# Designing a minibinder against adenosylcobinamide kinase

The target was adenosylcobinamide kinase from Mycobacteriales: MITLVLGGARSGKSAWAEALFPPGAEVLYVATARPWPGDEDFAARIRAHQERRPSHWVTEDSAELHDALLTHPEGNILVDDLGTWLTHQLDQAQAWERPRGFIAPAVDKLLAALHRTSARVVLVTPEVGLGVIPETPAGRLFRDELGWLNARVAELADEVVLVVAGIPLTLKSES

The starting design was this minibinder: SERRRLLRDFEDLLRQAEEEFGDTPEGRRYRERLRKAIDSDDITESLFHSFFSRFLIIYNSLS

In silico complex, binder last:
């Protein structure tokens, strides 16, 4: 029901996660990136990049992630990705200079929605231990918050997969 | 000082964007805006977080 797909930058994690859905399946693609202030065209460019996906997939690019999950309690959902979701939560709450855990309420809402859903959910997330993060307070906060988020989601997930060079390594499988 | 440290953080971010983003329109626009901020002496922690958040979005979207 719930699969968490981790990987570094350029790992093939998004393509591998997309391939988990059967050909012809209808999928709600939840794009978590948001426009940069003063760049209103960014959202349009994100949508244009998504033209490479099957045309029968529906893109959700503005609703809060927990709301998208609650309003689509069944069917197929691909969340791309938890890293950009987290940056958006930190931006909205002005949390970059706040202690770890400041956005825990937003994380709890997401986990509650994931716990309740009957949908087939695939979530893509960065594994920051395999990537480059600037050595600043903001970078350390992002690494720590994402690691905690990934661990909490992995606890709920039925499957956890790490993609390296397009090759999946199963970390968790409940059968 | 805090301002000198902040400037160094902006310059480090620019260097990383130059290394990672390649010659794409989005990467060029990001670096141009970042360079302009550095050159204008109009830097704050809040502005750094805005550039840092965008760096992560661009970086994580690299295929």
């Amino acid at each position: 029901m719930i699969t968490l797909v981790l990987g570094g930058a350029r790992s093939g994690k998004s393509a591998w996660a997309e391939a988990l859905f059967p050909p012809g399946a209808e999928v709600l693609y939840v794009a978590t990136a948001r426009p940069w202030p003063g760049d209103e065209d960014f959202a349009a460019r994100i949508r244009a990049h998504q033209e490479r996906r099957p045309s029968h997939w529906v893109t959700e690019d503005s609703a809060e992630l927990h709301d998208a999950l609650l309003t689509h309690p069944e069917g197929n959902i691909l969340v791309d990705d938890l890293g950009t979701w987290l940056t958006h939560q930190l931006d909205q709450a002005q949390a970059w200079e706040r202690p770890r855990g400041f956005i825990a309420p937003a994380v709890d809402k997401l986990l509650a929605a994931l716990h309740r859903t009957s949908a087939r959910v695939v979530l893509v997330t960065p594994e920051v231990g395999l990537g480059v993060i600037p050595e600043t307070p903001a970078g350390r906060l992002f690494r720590d918050e994402l690691g905690w988020l990934n661990a909490r989601v992995a606890e709920l997930a039925d499957e956890v997969v790490l993609v390296v060079a397009g090759i999946p390594l199963t970390l968790k499988s409940e059968s | 000082s805090e301002r000198r440290r902040l400037l160094r953080d902006f310059e480090d971010l620019l260097r990383q964007a130059e290394e990672e983003f390649g010659d794409t329109p989005e990467g060029r626009r990001y670096r141009e805006r970042l360079r302009k901020a550095i050159d204008s002496d109009d830097i704050t922690e809040s502005l750094f977080h805005s550039f840092f958040s965008r760096f992560l979005i661009i970086y994580n979207s690299l295929s």

All structures and effects on binding here are a prediction model's best guesses, not measurements.

## The two ends of helix 3

The first mutant carried E45R, in the binder's helix 3, where the glutamate lay near the like-charged E97 of the target. The predicted verdict for binding was no real change. The arginine hardly reached target E97, which may be why reversing the charge brought nothing. The starting design remained the working design.

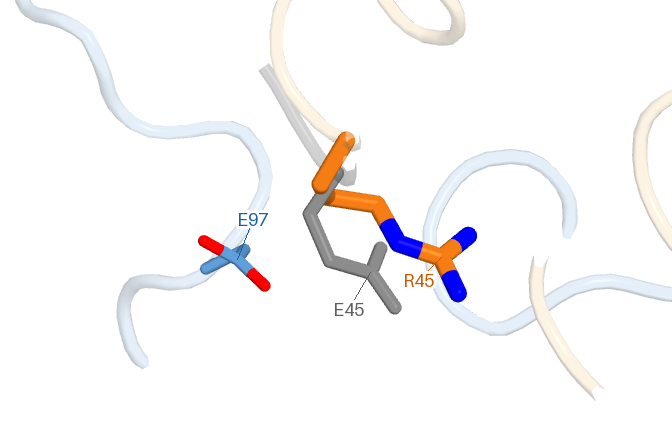
E45R beside target E97, with the old side chain in gray, the new one in orange and target residues in blue. Throughout, dashed lines are the polar contacts of just the one model drawn; some don't hold up in repeat predictions, and the text doesn't count them.

S63N changed the binder's C-terminal residue, a serine that only grazed target R10. All told, this mutant was predicted to bind about as well as before. The asparagine brushed the target from R10 to S14, apparently too lightly to matter, and the edit was not kept.

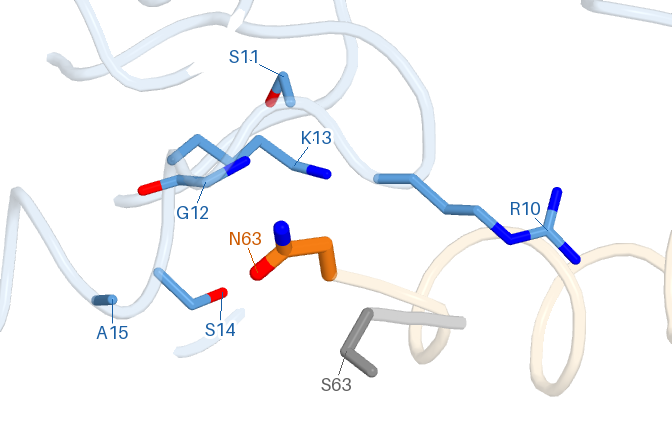
S63N with target residues R10 to A15.

## The nonpolar surface from T87 to F142

L56A shortened a helix 3 leucine that packed against target T87 and F142. Modeling suggested that the binder lost affinity. The alanine made only glancing contact with target T84 and T87, so a methyl group was probably too small to cover this patch. The leucine stayed.

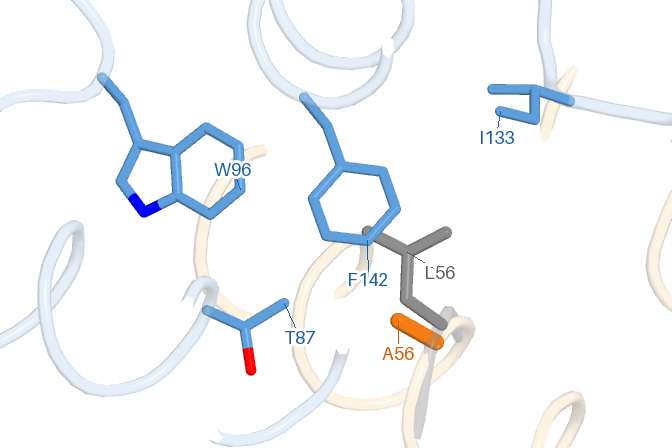
L56A with target T87, W96, I133 and F142.

Q16V replaced a glutamine in helix 1 that rested on target P134. The computed verdict was an improvement. Valine kept that contact, and binder E20 now packed on target V132, although several contacts with target W36 disappeared. A small nonpolar side chain plausibly suits a proline ring better than an amide, which is costly to shield from water. This mutant became the working design.

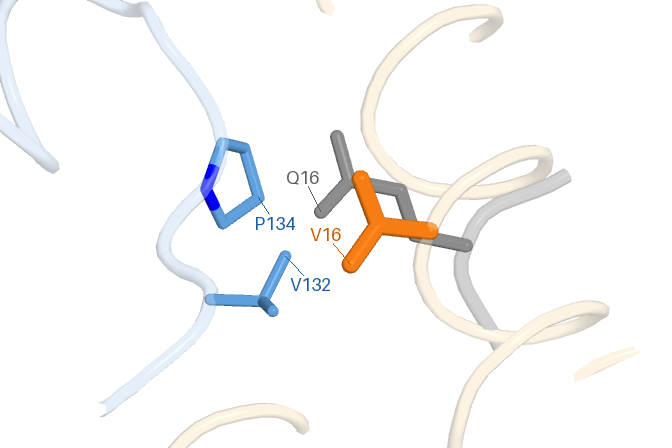
Q16V with target V132 and P134.

## Helix 3 between W36 and the R10 loop

The next mutant combined I57Q+S63N. In the working design, I57 lay against target R45, and S63 skimmed target A9 and R10. The pair was predicted to bind more strongly. Q57 packed on target W36 and hydrogen-bonded to it, while N63 formed backbone hydrogen bonds with target R10, S11 and G12 and also bonded to S14.

These polar contacts may have anchored the end of the helix. S63N had been neutral alone, but in a different background and without these bonds, so neither edit can take sole credit. Both entered the working design.

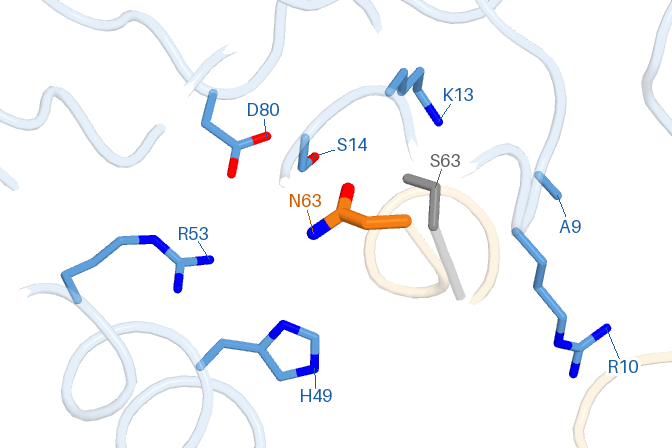
The S63N edit of I57Q+S63N, with target residues including R10, K13, S14 and H49.

L56F put an aromatic ring in place of the leucine lying on target T87 and F142. In the model, the binder lost a great deal of affinity. The ring kept both contacts and added target G83, T84 and P126, but neighboring binder Q57 came away from target W36. Extra bulk probably disturbed the seating of the helix, so touching more of the target did not mean fitting it better. The edit was dropped.

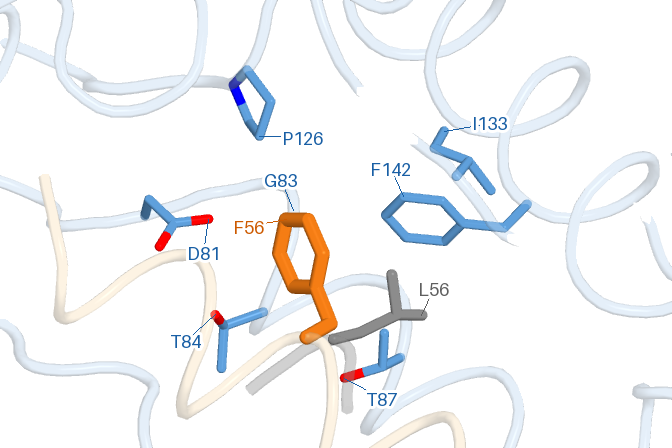
L56F with target residues including G83, T84, T87, P126 and F142.

R54E reversed the charge of a helix 3 residue that packed on target W36. The predicted verdict was impairment, and the arginine was retained. Glutamate still lay on the tryptophan, but binder P25, E26 and R29 lost their packing on target D41, F42 and D39, respectively. A negative charge may be unwelcome near those aspartates.

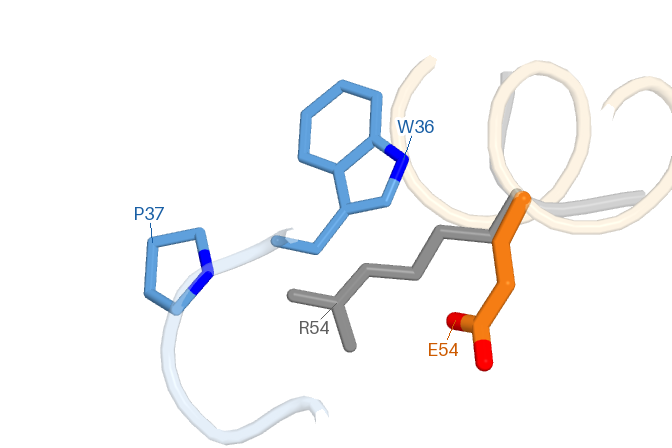
R54E with target W36 and P37.

R54E+F55A paired that reversal with shortening the adjacent phenylalanine, which rested on target P134. This mutant was predicted to bind far more weakly than the working design. E54 gained a hydrogen bond to target W36, but A55 had no lasting contact with the target. Since R54E alone had cost less in the same background, the further loss probably came from removing the ring from the proline. Neither edit was kept.

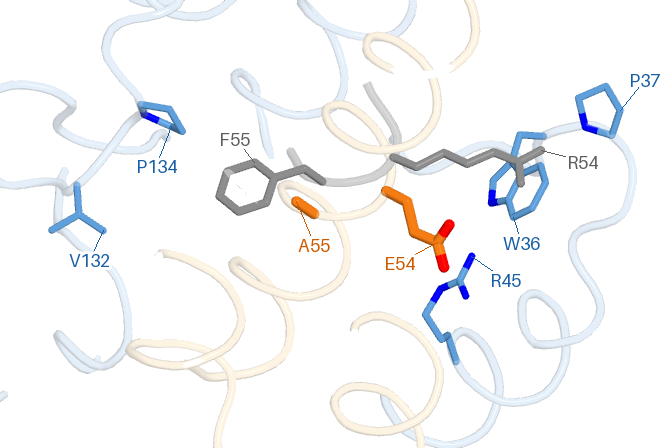
R54E+F55A with target W36, P37, R45, V132 and P134.

L56I exchanged the leucine on target T87 and F142 for its isomer. Modeling suggested a loss of affinity. Isoleucine kept both contacts and reached target I133, yet binder Q57 and I58 left target W36. Branching next to the backbone may have shifted the helix. With smaller, larger and differently branched residues all faring worse, the site seemed to select for leucine's shape, and L56 stayed.

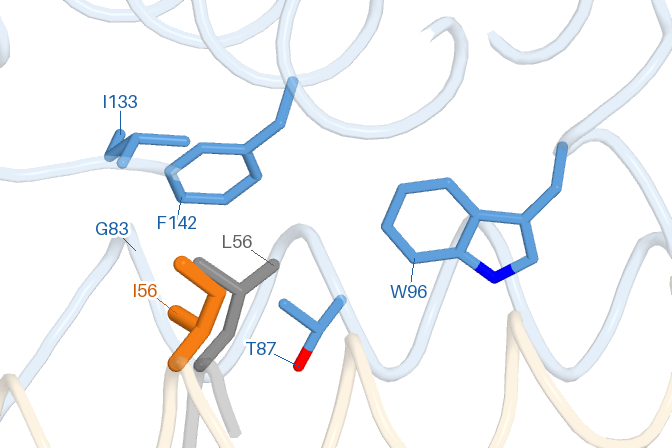
L56I with target G83, T87, W96, I133 and F142.

## Helices 1 and 2 at the flanks

D9N removed the charge from a helix 1 aspartate that touched target T136. The computed verdict was weaker binding, so the edit was discarded. Asparagine made the same contact and nothing else shifted, leaving the loss unexplained.

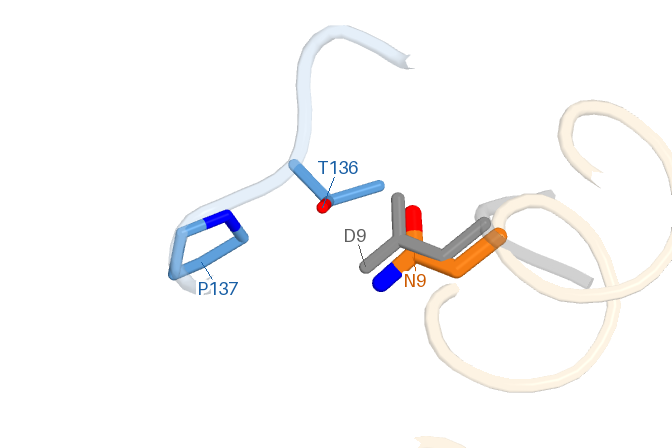
D9N with target T136 and P137.

E26D shortened a helix 2 glutamate that packed along target D41, F42 and R45 and formed a salt bridge with that arginine. All told, the mutant was expected to bind more weakly. Aspartate preserved the salt bridge but none of the packing, and binder P25 also left target D41. The glutamate's length evidently mattered as well as its charge, and it was retained.

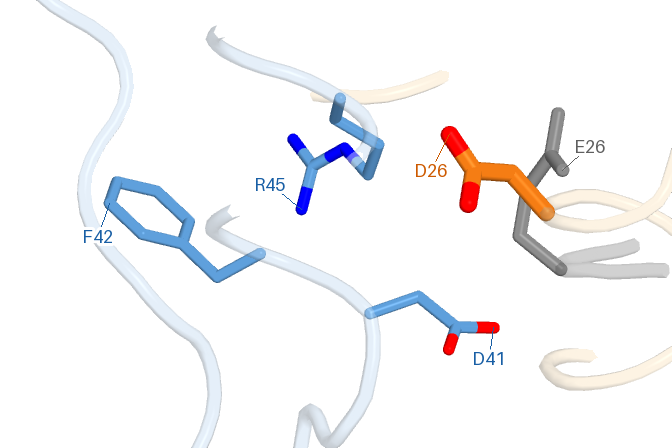
E26D with target D41, F42 and R45.

## The C-terminal part of helix 3

L62W enlarged a leucine that packed on target R10 and shared a backbone hydrogen bond with it. Modeling suggested a large drop in affinity. Tryptophan kept both interactions and reached target R45, but binder E26 lost target F42 and binder Q57 lost target W36. The bulky ring may have displaced its surroundings. The working design was unchanged.

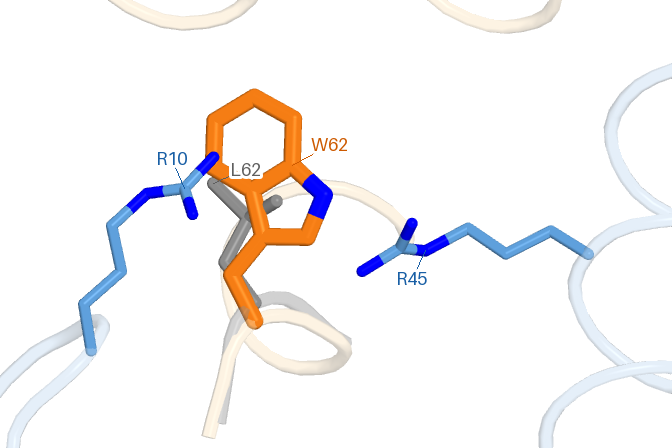
L62W with target R10 and R45.

R33L+L62D changed that same leucine on target R10 together with a helix 2 arginine, which formed a salt bridge with target D39 and a hydrogen bond to the backbone of target G38. The predicted verdict was severe impairment. L33 packed on target W36 in place of those polar bonds, while D62 merely brushed target R10 and K13 despite their opposite charge. Either loss could have been responsible, and both edits were set aside.

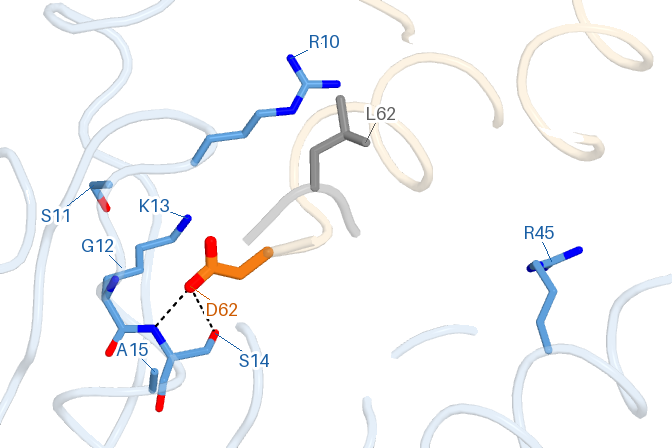
The L62D edit of R33L+L62D, with target R10 to A15 and R45.

N60F replaced a helix 3 asparagine that packed only on target G83. This mutant was predicted to bind more strongly. The ring spanned target G83, P126 and F142, and binder Q57 traded its hydrogen bond with target W36 for bonds to the backbone of target R34 and T84.

Phenylalanine probably filled a nonpolar space that the small amide had left open. It had touched these same target residues from position 56 and fared poorly, so where the ring attached to the helix seemed decisive. N60F joined the working design.

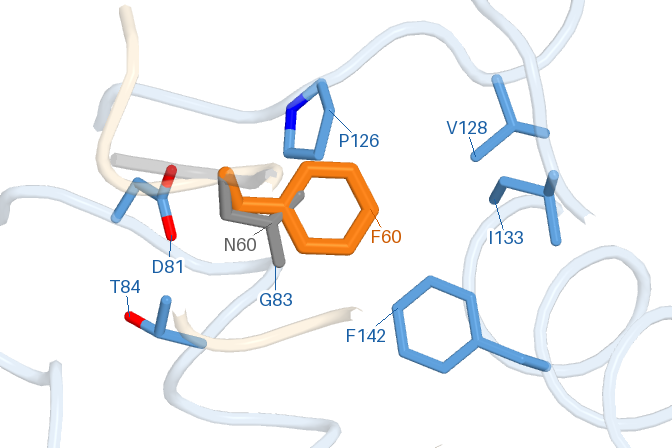
N60F with target residues including G83, P126, I133 and F142.

## The acidic patch at D39 and D41

P25Y+R29Y placed two tyrosines in helix 2. P25 had packed on target D41, and R29 had formed salt bridges with target D39 and D41. In the model, the binder lost affinity. Y25 hydrogen-bonded to target D41 and Y29 to the backbone of target G38, but the salt bridges were gone. Neutral hydrogen bonds may have been a poor substitute on so acidic a surface, though the two edits were not tested separately. Neither was adopted.

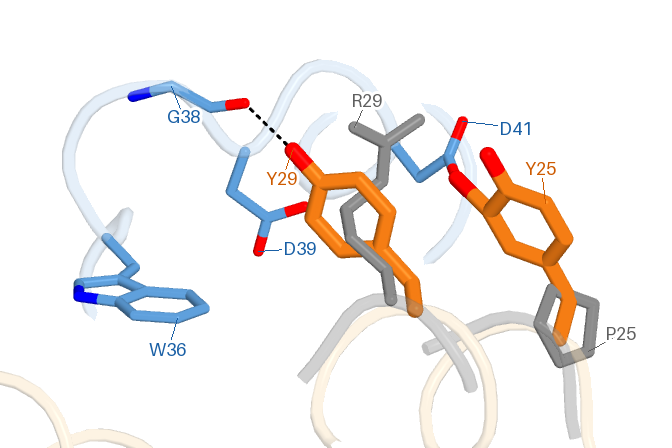
P25Y+R29Y with target W36, G38, D39 and D41.

## The C-terminus and the site beside W96

N63Y replaced the terminal asparagine, which by now hydrogen-bonded to target S14 and H49. The computed verdict was essentially no change. Tyrosine gave up those bonds, instead packing on target R10 and making a backbone hydrogen bond to it. The chain end seemed able to settle in different ways, and N63 remained.

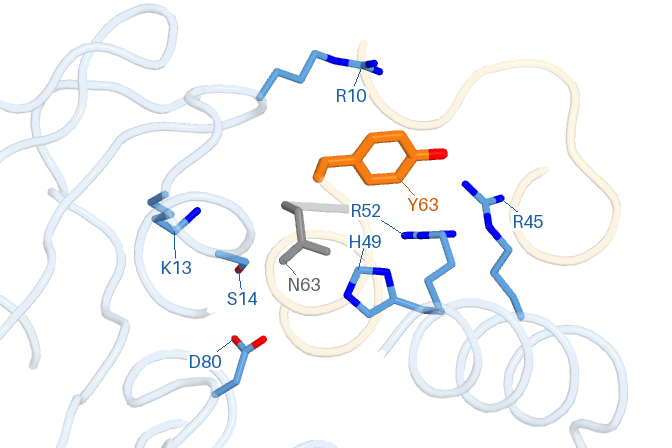
N63Y with target residues including R10, S14 and H49.

F52N changed a helix 3 phenylalanine nestled among target W96, I133, P134, A138 and G139. All told, the mutant was predicted to bind far more weakly. Asparagine made only faint contact there, and binder V16 lost its packing on target P134. A small polar residue probably left this hydrophobic site unfilled, so the phenylalanine stayed.

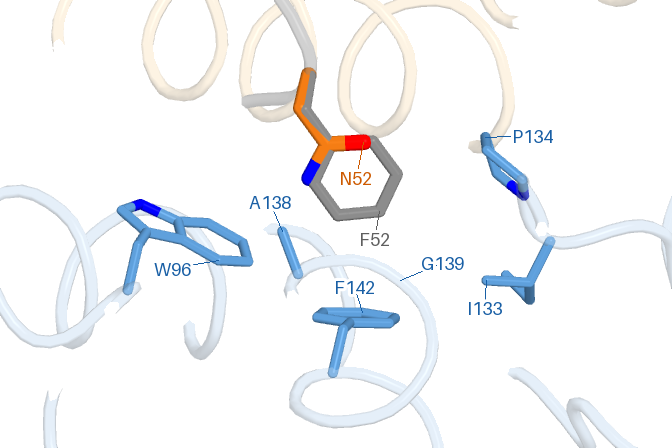
F52N with target W96, I133, P134, A138, G139 and F142.

## What the target asks of a binder

The best design carried Q16V+I57Q+N60F+S63N. It had a confidently modeled interface and was predicted to bind far better than the starting design.

Its sequence was: SERRRLLRDFEDLLRVAEEEFGDTPEGRRYRERLRKAIDSDDITESLFHSFFSRFLQIYFSLN

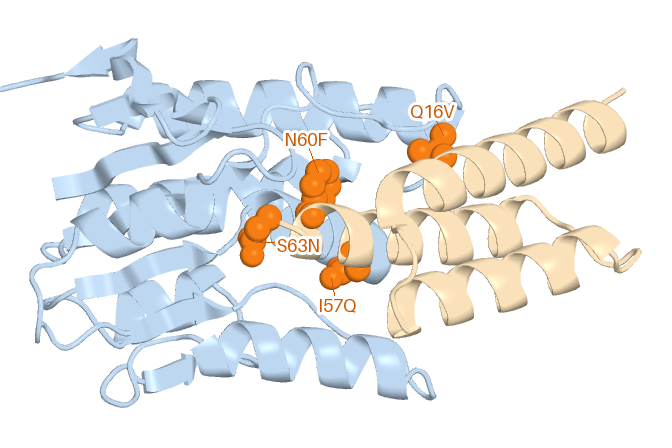
The final complex, with the target in pale blue, the binder in pale orange and the side chains that differ from the start as orange spheres.

The predictions favor a nonpolar face on helix 3, with each side chain matched to its site: F52 between target W96 and P134, F55 on target P134, L56 on target T87 and F142, and F60 across target G83, P126 and F142. A small nonpolar residue at binder position 16 adds to the cover of target P134.

Around that core, they favor polar residues with enough reach. Binder E26 pairs with target R45 while packing beside it, and R29 meets target D39 and D41, although its own contribution was not isolated. Binder R54 is preferred to glutamate on target W36, and D9 to asparagine for reasons that remain unclear. Q57 and N63 supply hydrogen bonds and were favored as a pair, while positions 45 and 63 tolerated the single edits tried.

The predictions argue against removing the rings at binder positions 52 and 55, reshaping L56, shortening E26, or putting tryptophan at 62 or a negative charge at 54. Added bulk is favored only where the target appears to leave room for it.